Student: The target is a bacterial GCN5 family acetyltransferase: MTDFPIWRIRPAGADDAEALSLVASATFLESFAGQVDGAGLVAHCIRQHSADSYRKYIAQGAKAWLTEVEPGHAPVGYALLCEPELELAREGDLELKRIYLFSRFQGSMMASTMMRTVRDAAAAGHSRLLLGVKNDNHRALAFYAKHGFETIGTRTFDVGGKTYDDFVLALNLAN

The starting minibinder is: MKGSKEEGEKAYEILRKAYYELREKYGDEDENELYKLIYEFVLFLRKNFDKETTEEIFDKIFEEFF

Folding the sequences together gives this model.
Amino acid sequence: MTDFPIWRIRPAGADDAEALSLVASATFLESFAGQVDGAGLVAHCIRQHSADSYRKYIAQGAKAWLTEVEPGHAPVGYALLCEPELELAREGDLELKRIYLFSRFQGSMMASTMMRTVRDAAAAGHSRLLLGVKNDNHRALAFYAKHGFETIGTRTFDVGGKTYDDFVLALNLAN
Amino acid sequence: MKGSKEEGEKAYEILRKAYYELREKYGDEDENELYKLIYEFVLFLRKNFDKETTEEIFDKIFEEFF
Repeated sequence: MTDFPIWRIRPAGADDAEALSLVASATFLESFAGQVDGAGLVAHCIRQHSADSYRKYIAQGAKAWLTEVEPGHAPVGYALLCEPELELAREGDLELKRIYLFSRFQGSMMASTMMRTVRDAAAAGHSRLLLGVKNDNHRALAFYAKHGFETIGTRTFDVGGKTYDDFVLALNLAN
Repeated sequence: MKGSKEEGEKAYEILRKAYYELREKYGDEDENELYKLIYEFVLFLRKNFDKETTEEIFDKIFEEFF
């Protein structure tokens, strides 16, 4: 624990779109390079992780957070909570569309603190929190299972024109 | 019927020992496949132990593997 810099989690707004874009692109590449098609990764980051994309999400009512470390509040992780795009979604659902942290900061309280922050925000007005995760990402599956998520189905996920198989997970919120 | 706290802690130590023995012996193998053991253990705890015990062992798992 004492091996990590001083850190915080805070709400992010439209003025944070550039920081969100940078940390989202960097964590996405770190997570998927070597596992998914490289040209697809680049195209996905350019289209889906641009600063304009994050401004749009926030303008449409999505909630975002940054994990930041000293010195200077450098972004090292983020989360994005938005209206569901998953087909298995129903009324009362919200989607944890993205949650990421640079691997060097894993083994800290940052990821669990972010998950609790997101859960508390979702529970304020929703009955279920959904997410998709690659079906062979056993580390992520263990993390979500630890937080009470259960598999409710499957879907395919497009990265730069190629598709990959996900589980769809759900967490029942405070009910 | 739920297992006791002591049984859960013992099961965790067995898992932990097995994980590191397998990693040491087959360390060039995909670490993600070794994490499948952790995933299955998390599911096992949720099914067979009460919330207090499960969450205490989850804290140890998180500190160790996450």

How does it sit?

Tutor: All structures and binding effects here are computed predictions, not measurements. Binder positions run to 66; those above 100 are the target's. The binder's second and third helices cover the target helix spanning His138 to Lys146. Asn32 hydrogen-bonds at one end and Arg46 at the other, with Tyr35, Tyr39 and Val42 between. Phe58 and Phe62 lie against Lys146, and Phe66 against Arg139.

Student: What does L43N/R46E/F62M/F65W do?

Tutor: This candidate is expected to be a much weaker binder, with no reliable placement. Arg46 bonded to the Ala145 backbone and Phe62 touched Ser108, Met109, Ser112 and Lys146; losing either could matter.

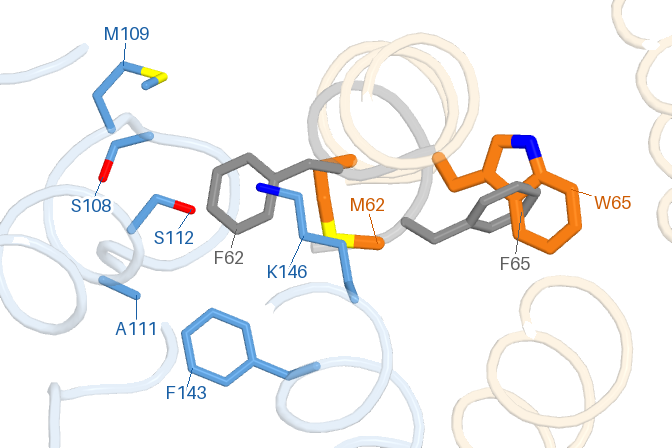
F62M/F65W on the earlier pose near Met109 and Lys146, with old side chains gray, new ones orange and target residues blue. Only one of the repeated predictions is pictured each time, with dashes for its possible hydrogen bonds; the text follows the consensus of the predictions, so the two can differ.

Student: And Y39W/F66Y?

Tutor: It is predicted to be neutral. Trp39 trades Ala145 for His138 and Phe167, while Tyr66 bonds to the Arg139 backbone but leaves Ala142 and Phe143. Gains and losses may cancel.

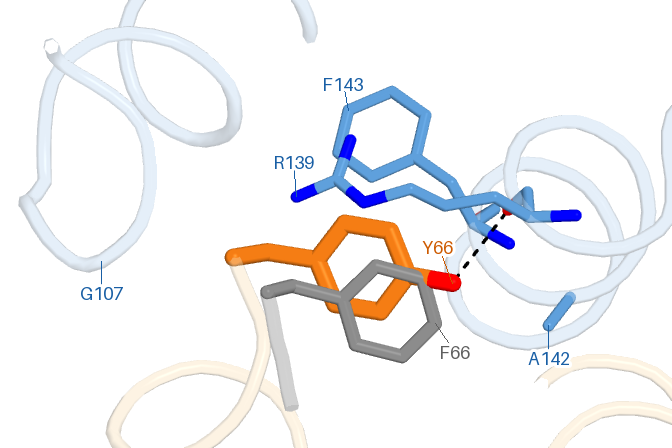
F66Y beside Gly107 and Arg139.

Student: What about Y39L/F62L?

Tutor: Predicted affinity decreases, and the docking becomes uncertain. Tyr39 covered Leu141, Ala142 and Ala145; two leucines may fill less space than the rings did.

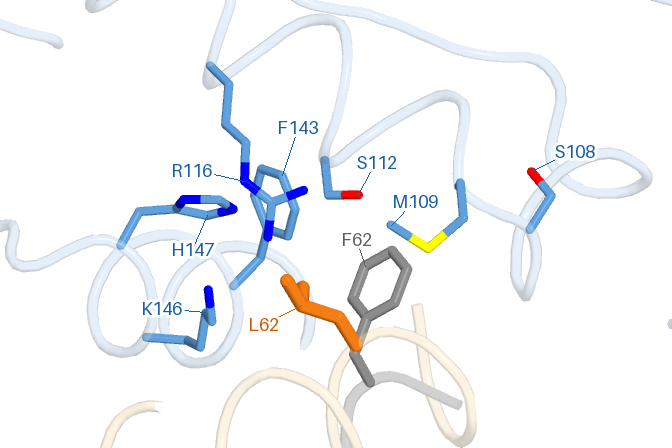
F62L near Met109, Phe143 and Lys146.

Student: And E33K/R46K?

Tutor: Predicted affinity increases, making this the incumbent, the design that further edits build on. Lys46 bonds to the backbones of both Ala145 and Phe149, where arginine bonded only to Ala145. Its ammonium group plausibly suits the exposed carbonyls at the helix end. Lys33 has no lasting contact but could contribute, and a few contacts elsewhere lapse, including Phe62 with Met109.

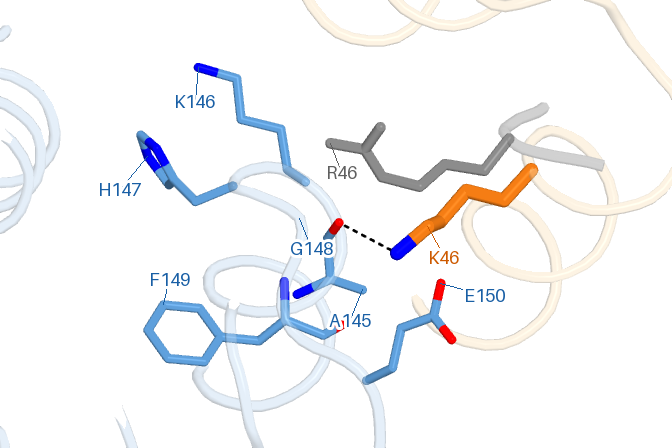
R46K beside Ala145 and Phe149.

Student: How does Y35E/F62R fare?

Tutor: It is predicted to be strongly deleterious, with no dependable pose. Tyr35 lay on His138 and Arg139, and Phe62 on Ala142, Phe143 and Lys146. Charged replacements probably cannot reproduce that aromatic packing.

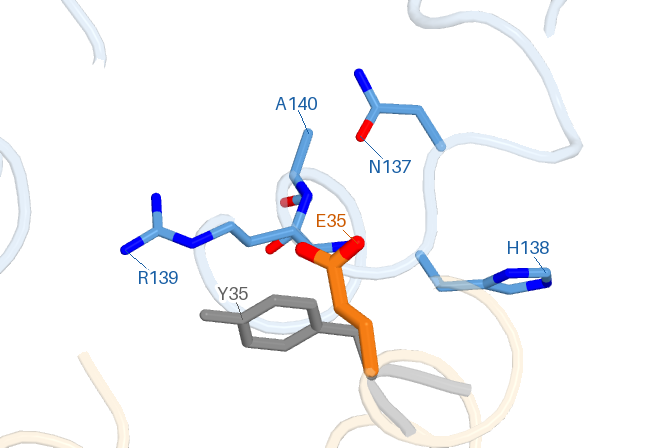
Y35E on the earlier pose near His138 and Arg139.

Student: And F58L/F66Y?

Tutor: Predicted affinity is essentially unchanged, so the incumbent stays. Leu58 still meets Lys146, Tyr66 bonds to the Arg139 backbone, and Asp59 gains a salt bridge to Lys146, but Lys46 loses its Phe149 bond.

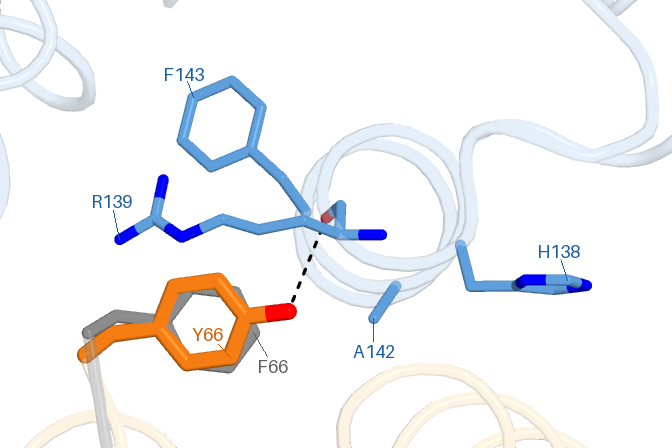
F66Y near Arg139 and Ala142.

Student: What of Y39F/K46R?

Tutor: This is expected to be a weaker binder. Phe39 keeps its neighbors and adds Ala145. Arg46 gains a salt bridge to Glu150 but gives up Phe149, suggesting that the backbone bond is worth more.

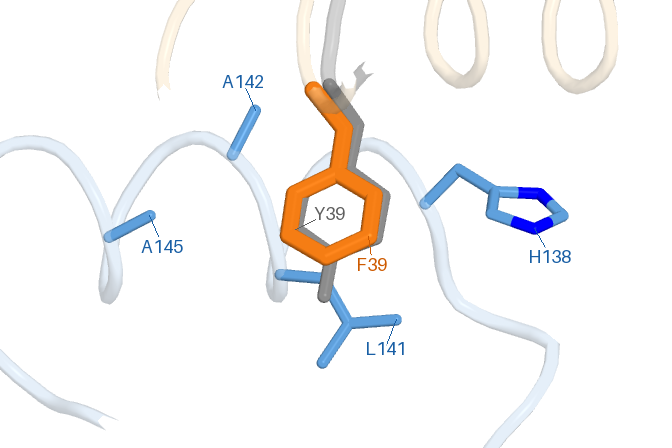
Y39F beside Leu141, Ala142 and Ala145.

Student: And Y35F/Y39D/F58L/F62Y?

Tutor: Predicted affinity decreases sharply, leaving the placement unresolved. Position 35, which bonded to Arg139, loses its hydroxyl, while polar groups enter mostly nonpolar sites at 39 and 62. The blame cannot be divided.

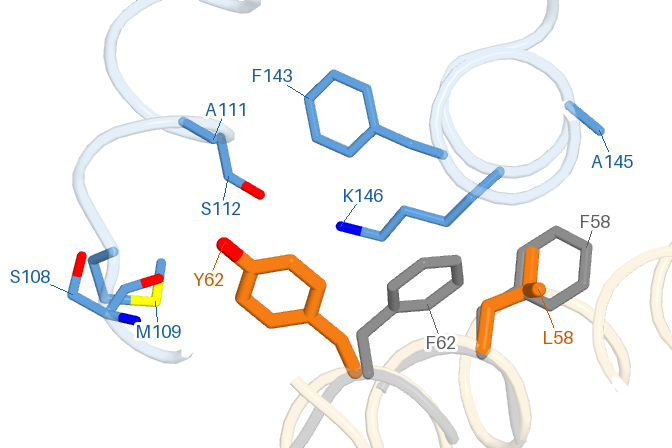
F62Y/F58L on the earlier pose near Phe143 and Lys146.

Student: What does Y26V/E55D/F58L/F66Y do?

Tutor: It is predicted to be beneficial and becomes the incumbent. Leu58 keeps the Lys146 contact, Asp59 pairs with that lysine, and Tyr66 bonds to the Arg139 backbone. Since F58L/F66Y alone was neutral, Val26 or Asp55 presumably contributes, although neither position steadily touches the target.

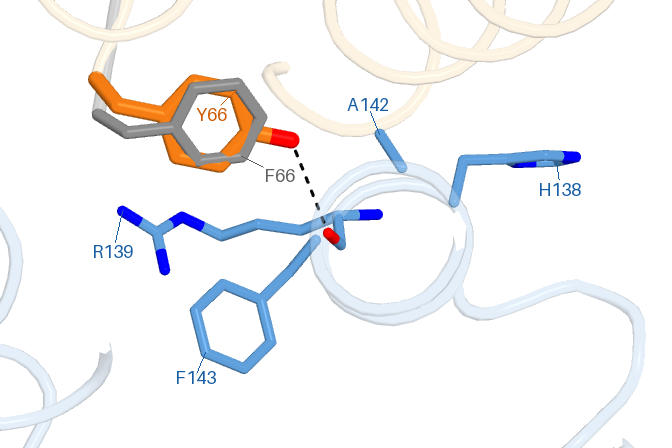
F66Y near Arg139 and Phe143.

Student: And I38V/F62L?

Tutor: Predicted affinity decreases steeply, and no clear pose emerges. Ile38 only grazed Ala142, so removing the Phe62 ring from Phe143 and Lys146 seems the likelier cause.

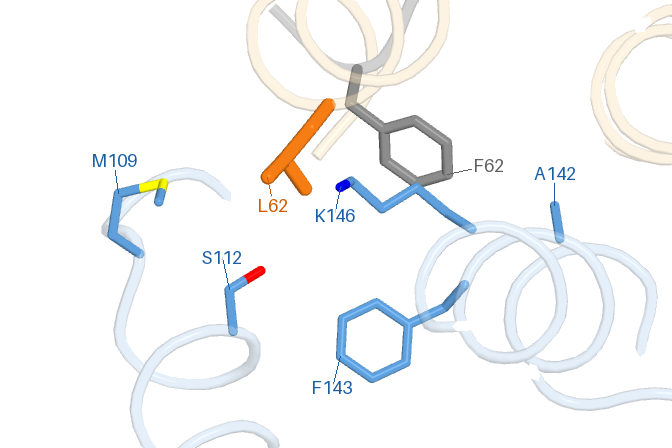
F62L beside Ala142, Phe143 and Lys146.

Student: How about K46Y/L58Q?

Tutor: This is expected to be a far weaker binder, without a settled position. It removes the lysine bridging Ala145 and Phe149, and polar glutamine may suit the hydrocarbon stem of Lys146 less than leucine does.

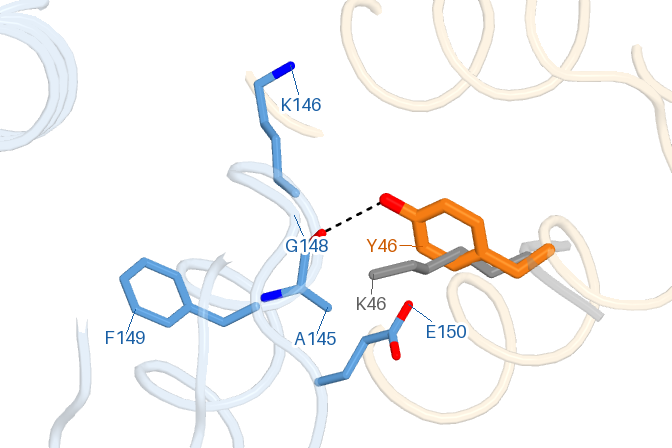
K46Y near Ala145 and Phe149.

Student: And Y39P/D59L?

Tutor: It is predicted to be highly deleterious, and the arrangement is uncertain. Proline removes the ring covering Leu141 and probably distorts the binder's second helix, while Leu59 cannot keep the salt bridge to Lys146.

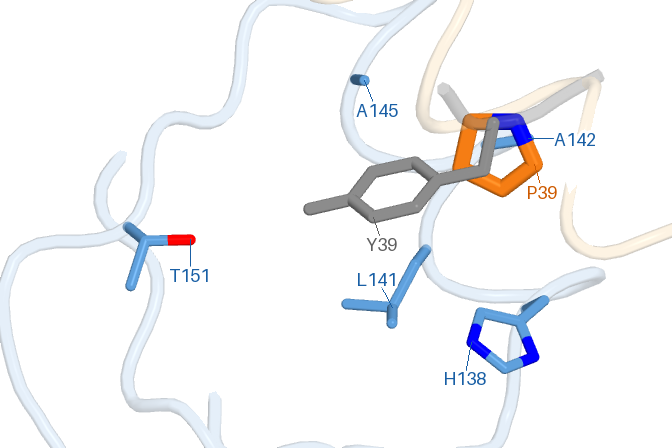
Y39P on the earlier pose near Leu141 and Ala142.

Student: What about G8A/I61V?

Tutor: This is expected to be a stronger binder, and both edits carry forward. Neither position holds a target contact before or after, so contacts don't explain it. Alanine favors helices more than glycine does and may steady the binder's first helix.

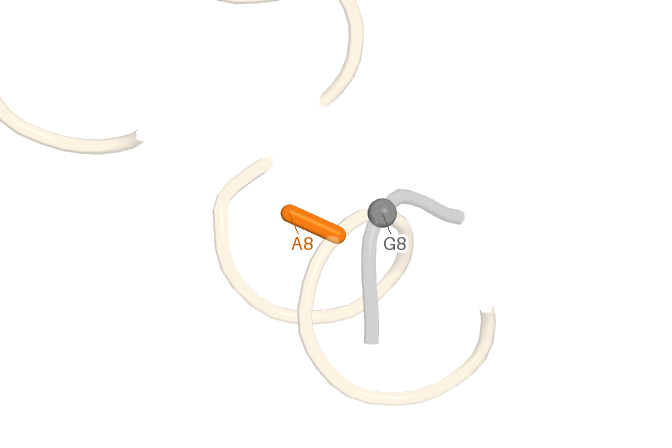
G8A, with no target residue close enough to draw.

Student: And K36Q/K46Y?

Tutor: Predicted affinity decreases. Gln36 rests on His138 as lysine did. Tyr46 bonds to the backbones of Ala145 and Lys146 instead of Ala145 and Phe149, again hinting that Phe149 matters.

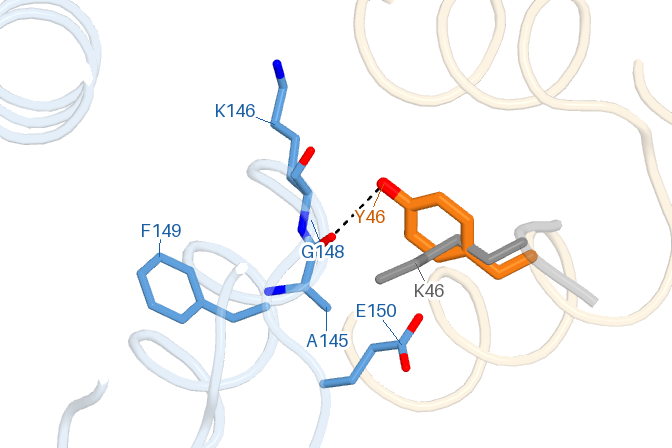
K46Y beside Ala145, Lys146 and Phe149.

Student: How does N32T/F62Y fare?

Tutor: It is predicted to be severely deleterious, with no trustworthy docking. Threonine may not reach Asn32's hydrogen-bond partners, Asp136 and His138, and a hydroxyl at 62 may fit poorly beside Phe143.

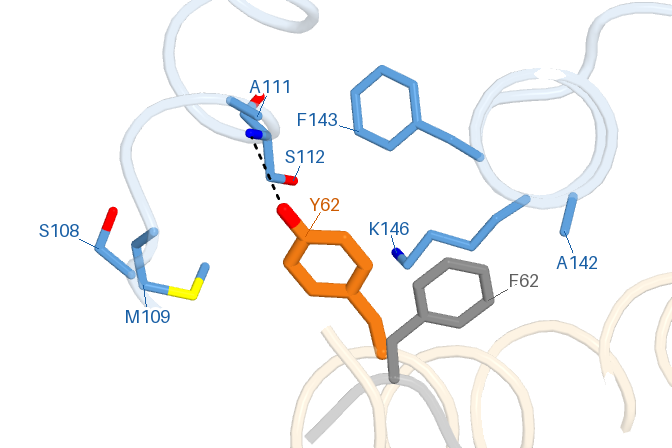
F62Y near Ser112, Phe143 and Lys146.

Student: And Y35W/V42Q/D59A/F62R?

Tutor: Predicted affinity decreases greatly, and the new contacts cannot be established. The edits enlarge the ring on His138, put a polar group where Val42 met Ala145, remove the salt bridge and bring positive charge toward Lys146. Any could hurt.

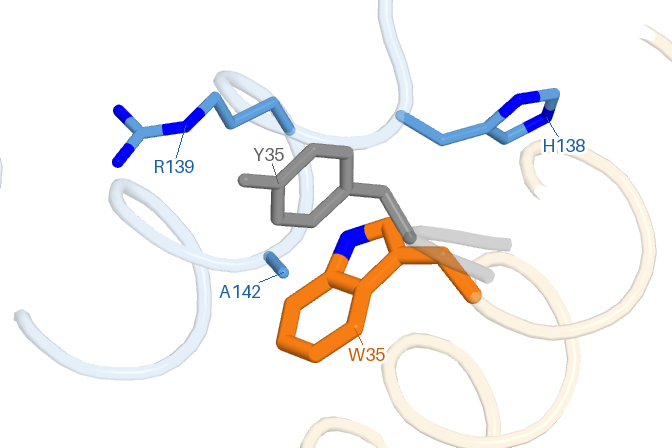
Y35W on the earlier pose near His138 and Arg139.

Student: What does K36Q/Y66Q do?

Tutor: This is expected to be a much weaker binder. Gln36 retains His138, but Gln66 merely touches Gly107, losing the hydrogen bonds to Gly107 and Arg139 and the ring's contact with Arg139. That points to position 66.

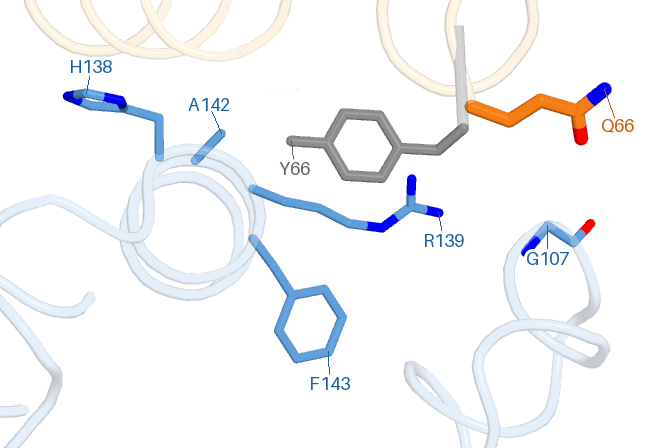
Y66Q beside Gly107 and Arg139.

Student: And Y39F/L58A?

Tutor: It is predicted to be neutral and is not kept. Phe39 adds Ala145, Ala58 still reaches Lys146, and Tyr66 exchanges its Gly107 bond for another to Arg139. The hydroxyl at 39 and bulk at 58 appear dispensable.

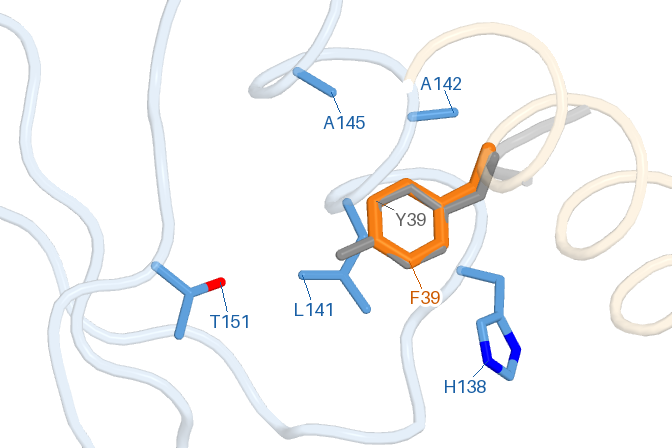
Y39F near Leu141 and Ala145.

Student: Which design is best overall?

Tutor: The incumbent carrying G8A/Y26V/E33K/R46K/E55D/F58L/I61V/F66Y has a confidently modelled interface and is expected to be a far stronger binder than the start: MKGSKEEAEKAYEILRKAYYELREKVGDEDENKLYKLIYEFVLFLKKNFDKETTDEILDKVFEEFY

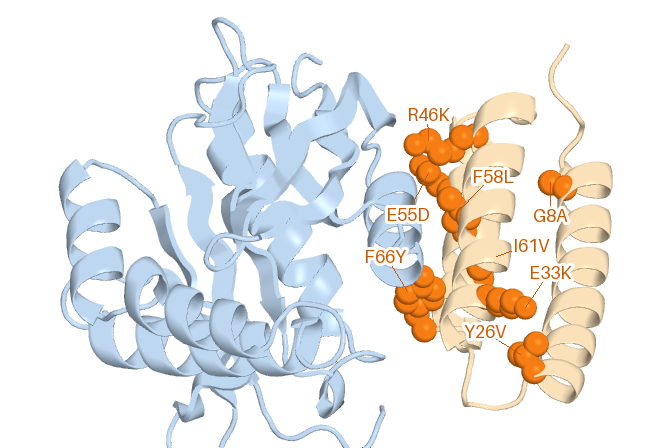
The final complex, with the target pale blue, the binder pale orange and changed side chains as orange spheres.

Student: What does this target want from a binder?

Tutor: The predictions favor aromatic packing along its helix, with hydrogen bonds at both ends. That means Tyr35 on His138 and Arg139, a ring at 39 over Leu141 and Ala142, Phe62 against Phe143 and Lys146, and tyrosine or phenylalanine at 66 on Arg139. Asn32 bonds to Asp136 and His138, while lysine at 46 bridges Ala145 and Phe149. Val42 covers Ala145, and a nonpolar residue at 58 joins Asp59 against Lys146.

They disfavor replacing Phe62, putting polar nonaromatic residues in place of the rings, and proline within the second helix. Because edits always came in combination, each of these preferences remains an inference.